How does a small helical protein grip a surface where greasy side chains sit among charged residues and exposed backbone? Covering the greasy parts is favorable, but each polar group that loses its water needs a new partner. That is the problem posed by this site on a MarR family DNA-binding transcriptional regulator from Nocardia. Every structure and outcome here is a model's prediction, untested by experiment.

Target sequence: MSNDHAAQRERLAAGLLSYGASFAELGRRFAAELGVHSTDAFALLEIASAESLGTPISPALLSKRIALTSGAMSSLLNRLEDAGYITRTREHTDRRVVTLRASAQVKERADEFFRPCNERQDAILAEYPPEILNQFETLLRRLTASLTS

Starting design, a 67-residue minibinder: MEEINRELNELYMRAMRGEATEEELEELGSRLRAAFREASGEEKELLRRMIFVAGLVYLDVRDRARQ

Folding the sequences together gives this model.
Amino acid sequence: MSNDHAAQRERLAAGLLSYGASFAELGRRFAAELGVHSTDAFALLEIASAESLGTPISPALLSKRIALTSGAMSSLLNRLEDAGYITRTREHTDRRVVTLRASAQVKERADEFFRPCNERQDAILAEYPPEILNQFETLLRRLTASLTS
Amino acid sequence: MEEINRELNELYMRAMRGEATEEELEELGSRLRAAFREASGEEKELLRRMIFVAGLVYLDVRDRARQ
Repeated sequence: MSNDHAAQRERLAAGLLSYGASFAELGRRFAAELGVHSTDAFALLEIASAESLGTPISPALLSKRIALTSGAMSSLLNRLEDAGYITRTREHTDRRVVTLRASAQVKERADEFFRPCNERQDAILAEYPPEILNQFETLLRRLTASLTS
Repeated sequence: MEEINRELNELYMRAMRGEATEEELEELGSRLRAAFREASGEEKELLRRMIFVAGLVYLDVRDRARQ
């Protein structure tokens, strides 16, 4: 019983590790495109992603997600702001709340940079029934959660 | 735990100044993975994030060394 799944688990783990390494390398190439450090690019993509989901991220929350101290995060954000890649916004509902936004130029460059990869991946996903893709998403979330229990 | 997070951030700042080596990142990465294996709960999640950041810093240091 468990032996039937052990080989499958190992093949899945190897595939996920390979995918993660490839994604990190793609992120490094994006960083080089922008002339920033890899950590800068990762933070920038997190900021843009949170904004696009309607939940703009604060410096404090970003610091927790990236595991950087407030000093290191300040330094990173200052570099991005000086480069014109982010802005800080005070929220209308609570002016003590500061959130981060990616500049329009960064969003456009990210869209152009990632578009070929996104198109290739969309073509791959289109080969599978939506039901299977939904089950895979659920499986990935459950496997990921099991690693931190 | 706070100690290894402090070490990561100090190495990050040095890397941003071009003062870190691949060997230093590899050594810290090994220590982070060892700590991860023994941690649980929120500590394990924080260590996972530290491992990810260390990996990004490693890529920057590697690329700088090849210029």

The binder meets the target through its first and third helices. Each step makes substitutions in the baseline, the best binder so far.

## Step 1: Position 16

Q: What does Met16→Ser do in helix 1?

A: Computed binding goes down, so methionine stays. Met16 rests against the target's His37, and with serine the binder has no reliable predicted placement. Serine is probably too short to supply that packing.

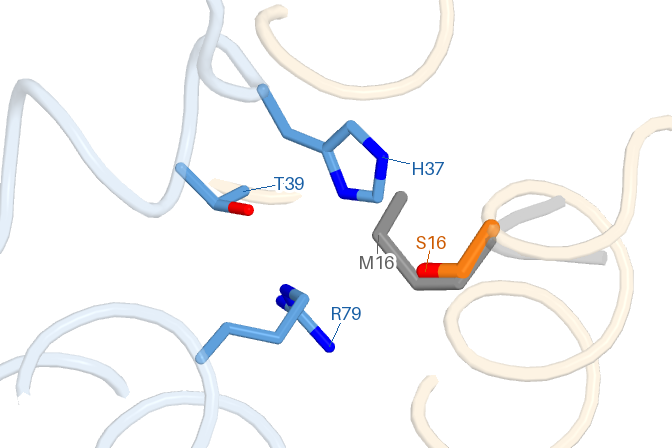
Met16→Ser near target His37, Thr39 and Arg79, with the old side chain gray, the new one orange and target residues blue. These views use one predicted model apiece and draw its polar contacts as dashes; the text goes by what most predictions agree on, which may be fewer bonds.

## Step 2: Positions 60 and 63

Q: How do Asp60→Leu and Asp63→Ile fare in helix 3?

A: Computed binding falls sharply, and the pair is dropped. Asp60 packs against target His37 and Ser38, hydrogen bonding to the serine's side chain and backbone, while Asp63 forms a salt bridge with target Arg28. Hydrocarbon side chains can make neither kind of bond, and the model cannot place this variant with confidence.

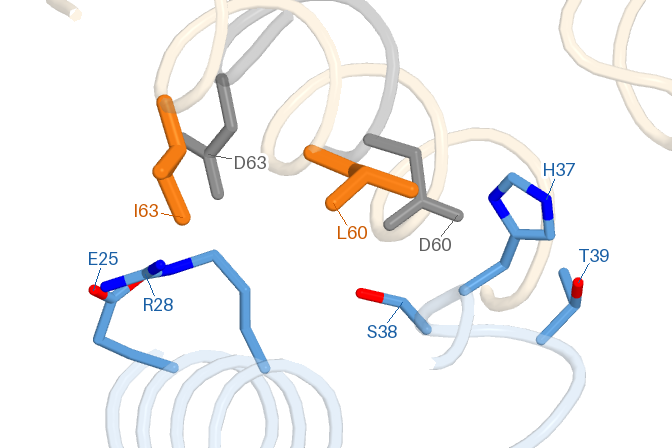
Asp60→Leu and Asp63→Ile overlaid on the baseline pose, near target Arg28, His37 and Ser38.

## Step 3: Positions 49 and 60

Q: What about Arg49→Met with Asp60→Thr?

A: Again computed binding drops steeply, and neither is kept. Arg49, also in helix 3, lies against target Arg65 and hydrogen bonds to the backbone of target Lys64. Methionine cannot donate that bond, and threonine lacks aspartate's charge. With no dependable structure for the variant, either could be responsible.

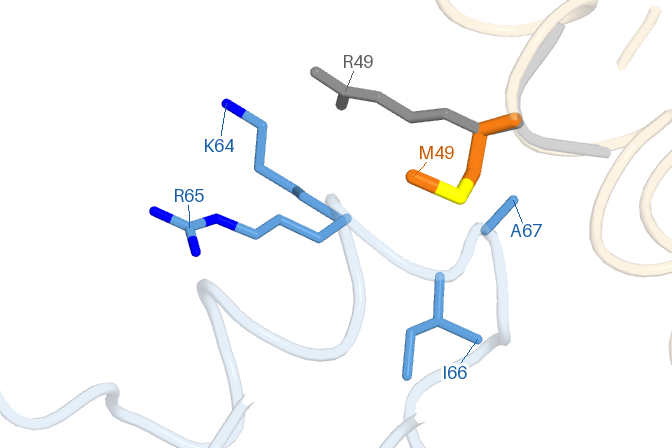
Arg49→Met overlaid on the baseline pose, beside target Lys64 and Arg65.

## Step 4: Positions 41 and 44

Q: What follows from Gly41→Met in a loop and Lys44→Asn in helix 3?

A: The result is a large fall in computed binding, so the baseline stands. Gly41 only grazes target Thr148, whereas Lys44 packs against it and neighboring Leu147. The variant's placement is uncertain. Asparagine may lack lysine's reach, or the loop may need glycine's flexibility.

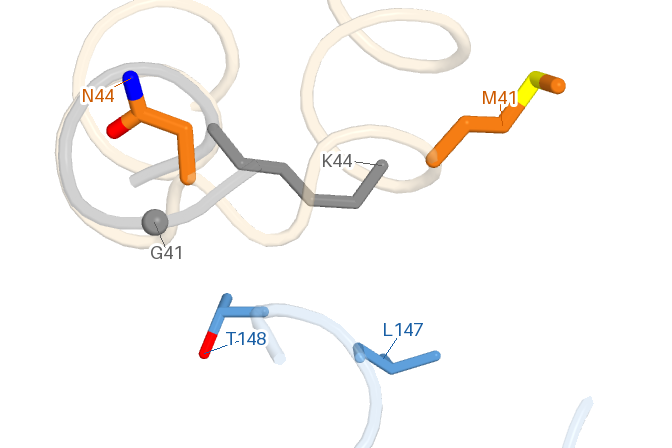
Lys44→Asn and Gly41→Met overlaid on the baseline pose, near target Leu147 and Thr148.

## Step 5: Position 60

Q: What does Asp60→Leu do alone?

A: Computed binding goes far down, and aspartate stays. This substitution is enough to leave the binder without a convincing pose. Leucine is broadly similar in shape, so the likely cause is the missing carboxylate, which accepted hydrogen bonds from target Ser38.

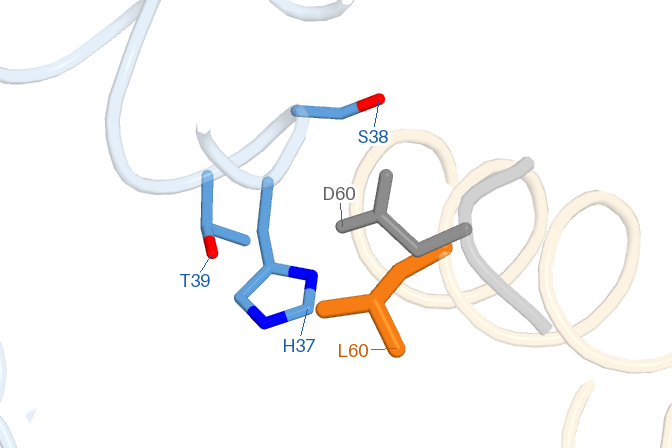
Asp60→Leu beside target His37, Ser38 and Thr39.

## Step 6: Positions 41 and 45

Q: How does the binder respond to Gly41→Asn and Glu45→Ser?

A: Its computed binding goes down, and both are discarded. The original residues only brush target Thr148, so contacts do little to explain why the pose becomes uncertain. Both variants that replace Gly41 lose ground, hinting at a role in loop shape, but neither isolates it.

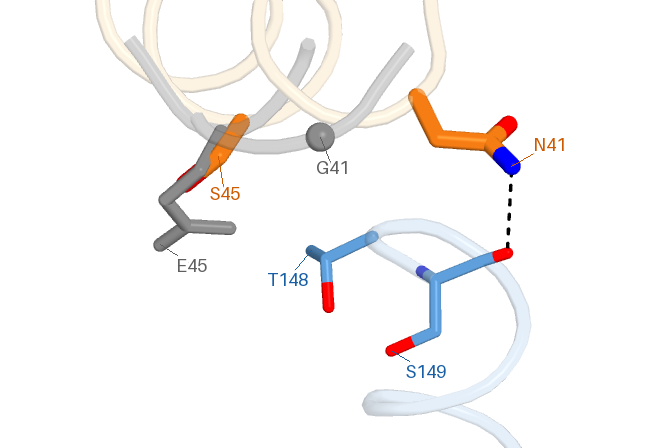
Gly41→Asn and Glu45→Ser near target Thr148 and Ser149.

## Step 7: Positions 5 and 49

Q: What happens with Asn5→Met in helix 1 and Arg49→Trp?

A: Computed binding declines, leaving the baseline in place. Met5 packs against target Ala67, which asparagine hardly reached. Trp49, however, loses the hydrogen bond to target Lys64 and most of the contact with Arg65 next to it. Those losses plausibly outweigh the new packing.

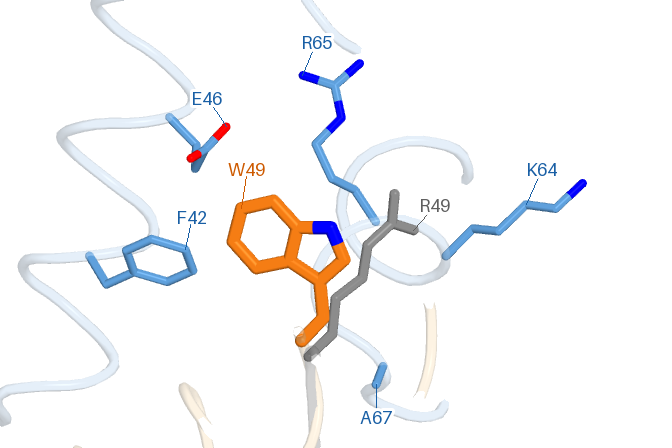
Arg49→Trp near target Phe42, Lys64 and Arg65.

## Step 8: Positions 46 and 56

Q: What do Leu46→Phe and Leu56→Phe do in helix 3?

A: Computed binding stays about level, and the leucines remain. Phe46 makes fuller contact with target Ala67, and Phe56 reaches target Ala24 while retaining Ser38, Thr39 and Phe42. Elsewhere, binder Asn5 and Asp60 gain hydrogen bonds to the target backbone, but Asp63 stops packing against target Arg28. More contact need not mean a better design.

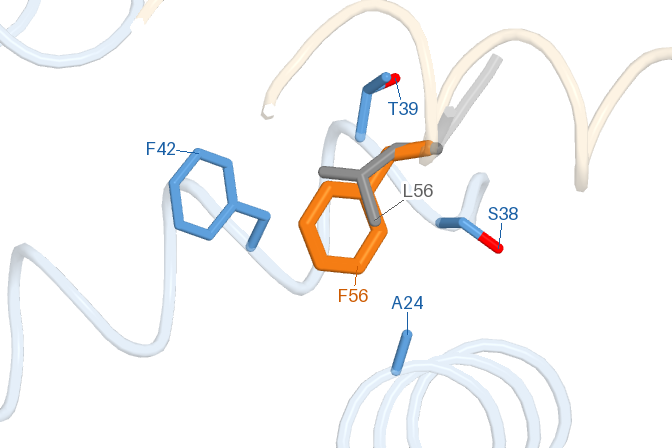
Leu56→Phe among target Ala24, Ser38, Thr39 and Phe42.

## Step 9: Position 33

Q: How does Arg33→Met fare in helix 2?

A: There is little change in computed binding, and it is not adopted. Neither side chain makes lasting contact with the target, which probably explains the indifference.

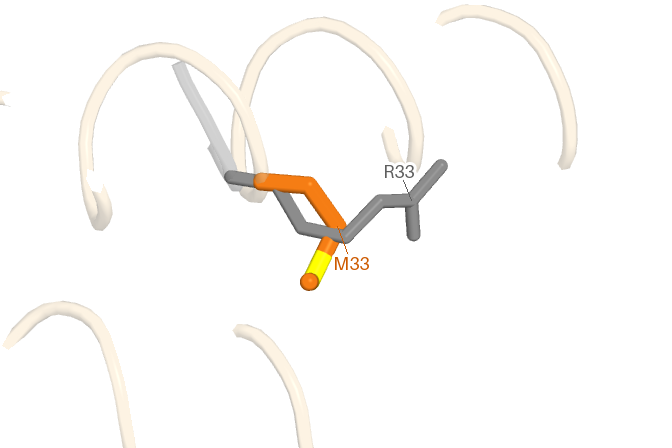
Arg33→Met, with no target residue close enough to draw.

## Step 10: Position 52

Q: What comes of Phe52→Arg in helix 3?

A: Computed binding goes up, and Arg52 joins the baseline. Like phenylalanine, arginine packs against target Phe42, but it also hydrogen bonds to the backbone of target Arg65. Its long stem appears to preserve the packing while its polar tip finds an extra partner.

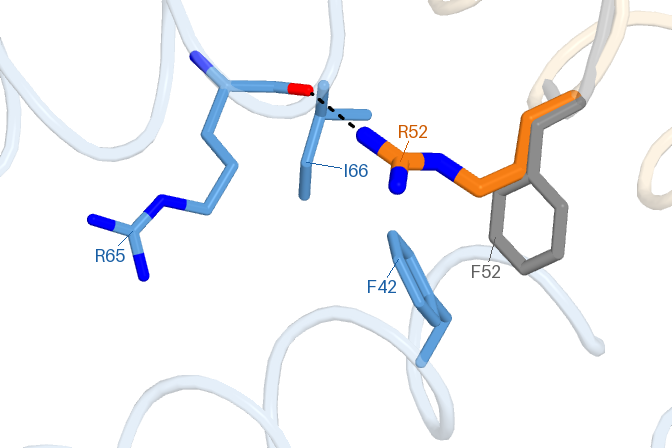
Phe52→Arg beside target Phe42, Arg65 and Ile66.

## Step 11: Positions 5 and 57

Q: What about Asn5→Tyr with Val57→Thr in helix 3?

A: Together they raise computed binding, and both carry forward. Where asparagine only skimmed target Ala67, Tyr5 packs against Ala67 and Thr69 of the target loop and hydrogen bonds to its backbone at Leu68 and Thr69. Binder Val53 also gains contact with Leu68. Position 57 scarcely meets target Thr39 before or after, so tyrosine is the likelier contributor, though it is not tested alone.

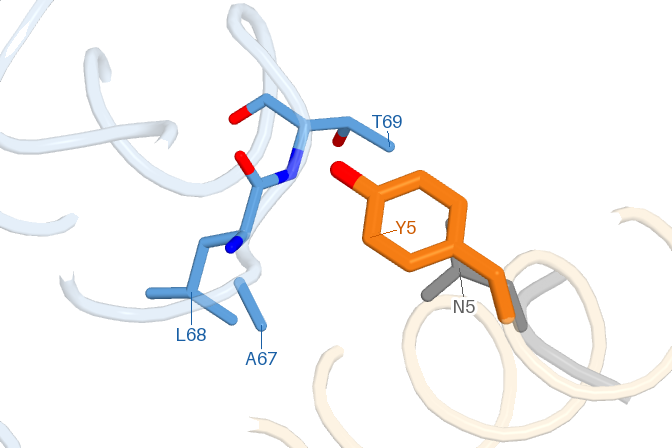
Asn5→Tyr beside target Ala67, Leu68 and Thr69.

## Step 12: Position 13

Q: What does Met13→Glu do in helix 1?

A: Computed binding holds roughly steady, so the baseline is unchanged. Both side chains lie against target Ala72, suggesting that glutamate's carbon stem is enough for this contact.

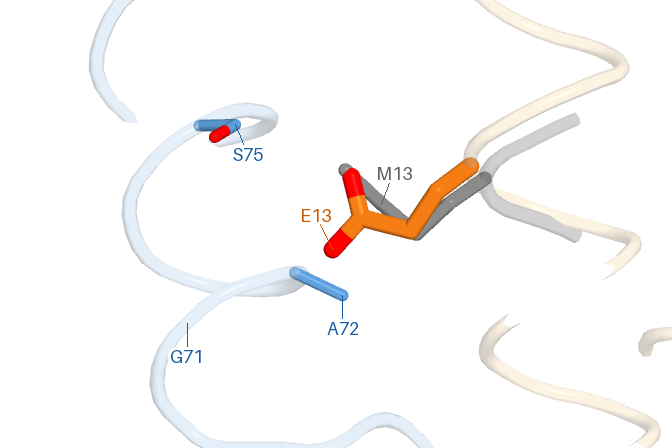
Met13→Glu near target Gly71, Ala72 and Ser75.

## Step 13: Positions 8 and 64

Q: How do Leu8→Met in helix 1 and Arg64→Ala in helix 3 fare?

A: They leave computed binding much the same and are set aside. Met8 turns a glancing touch on target Ala67 into packing. Meanwhile Ala64 gives up a faint contact with target His37, and binder Val53 slips off target Leu68. These small changes may cancel.

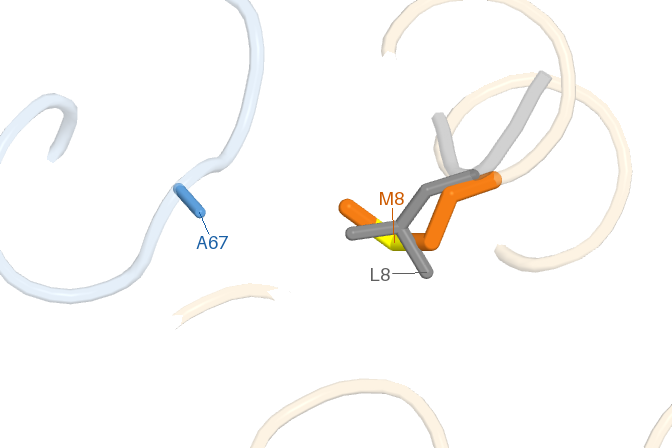
Leu8→Met beside target Ala67.

## Step 14: Positions 13 and 48

Q: What happens when Met13→Glu accompanies Arg48→Met in helix 3?

A: Up goes computed binding, and both enter the baseline. Arg48 had no stable target contact, but Met48 settles against target Thr148, and binder Lys44 picks up packing with target Leu147. Glu13 still touches target Ala72. Because Met13→Glu alone made little difference, Met48 probably drives the gain.

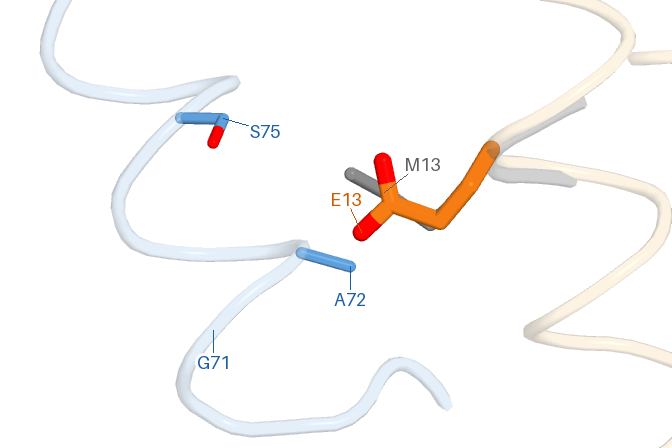
Met13→Glu with target Gly71, Ala72 and Ser75.

## Step 15: Positions 60 and 63

Q: What is the effect of Asp60→Tyr and Asp63→Trp?

A: Computed binding plunges, and the aspartates are retained. In this baseline, Asp60 hydrogen bonds to target Ser38 and Thr39, and Asp63 pairs with target Arg28. No trustworthy pose emerges with the aromatic rings, which remove both charges and may crowd the site.

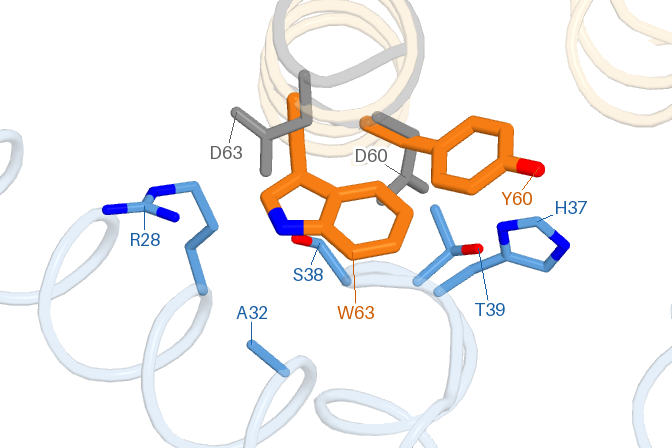
Asp60→Tyr and Asp63→Trp overlaid on the baseline pose, near target Arg28, His37, Ser38 and Thr39.

## Step 16: Positions 45 and 49

Q: What do Glu45→Ala and Arg49→Lys do?

A: Computed binding hardly moves, and neither is taken up. Alanine loses the packing that Glu45 now makes with target Thr148, and binder Val53 loses target Leu68. Arg49 by now only packs against target Arg65, a contact that the similarly long, positive lysine preserves.

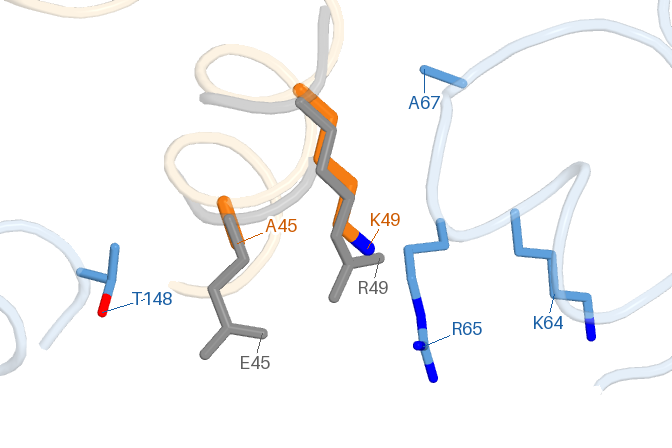
Arg49→Lys and Glu45→Ala near target Lys64, Arg65, Ala67 and Thr148.

## What this target wants

The best design comes from step 14 and carries Asn5→Tyr, Met13→Glu, Arg48→Met, Phe52→Arg and Val57→Thr. Its computed binding is far above the starting design's, and its interface is confidently predicted.

Final sequence: MEEIYRELNELYERAMRGEATEEELEELGSRLRAAFREASGEEKELLMRMIRVAGLTYLDVRDRARQ

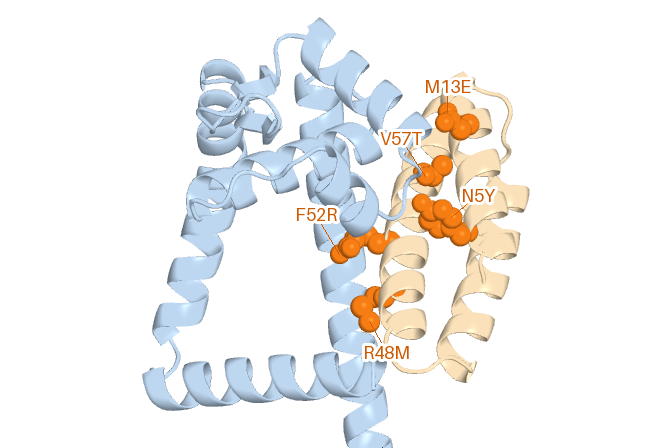
The final complex, with the target pale blue, the binder pale orange and side chains that differ from the start as orange spheres.

The predictions favor side chains that pack while also hydrogen bonding to the target's backbone. Asp60 is the clearest case, at target Ser38 and Thr39. Arg52 does both jobs at target Phe42 and Arg65, as do Tyr5 and the unvaried Asn9 along the target's Ala67 to Thr69 loop.

Around these, the predictions favor long, flexible side chains: Met16 against target His37, arginine or lysine at 49 against target Arg65, and Lys44 and Met48 at the target's Leu147 and Thr148 patch. Asp63, facing target Arg28, and the loop's Gly41 are prudent to keep, although neither is changed alone.

Extra aromatic bulk at 46 and 56 brings no predicted benefit. Avoid cutting Met16 back to a small polar residue, and above all avoid replacing Asp60, since every variant without it suffers a large drop in computed binding.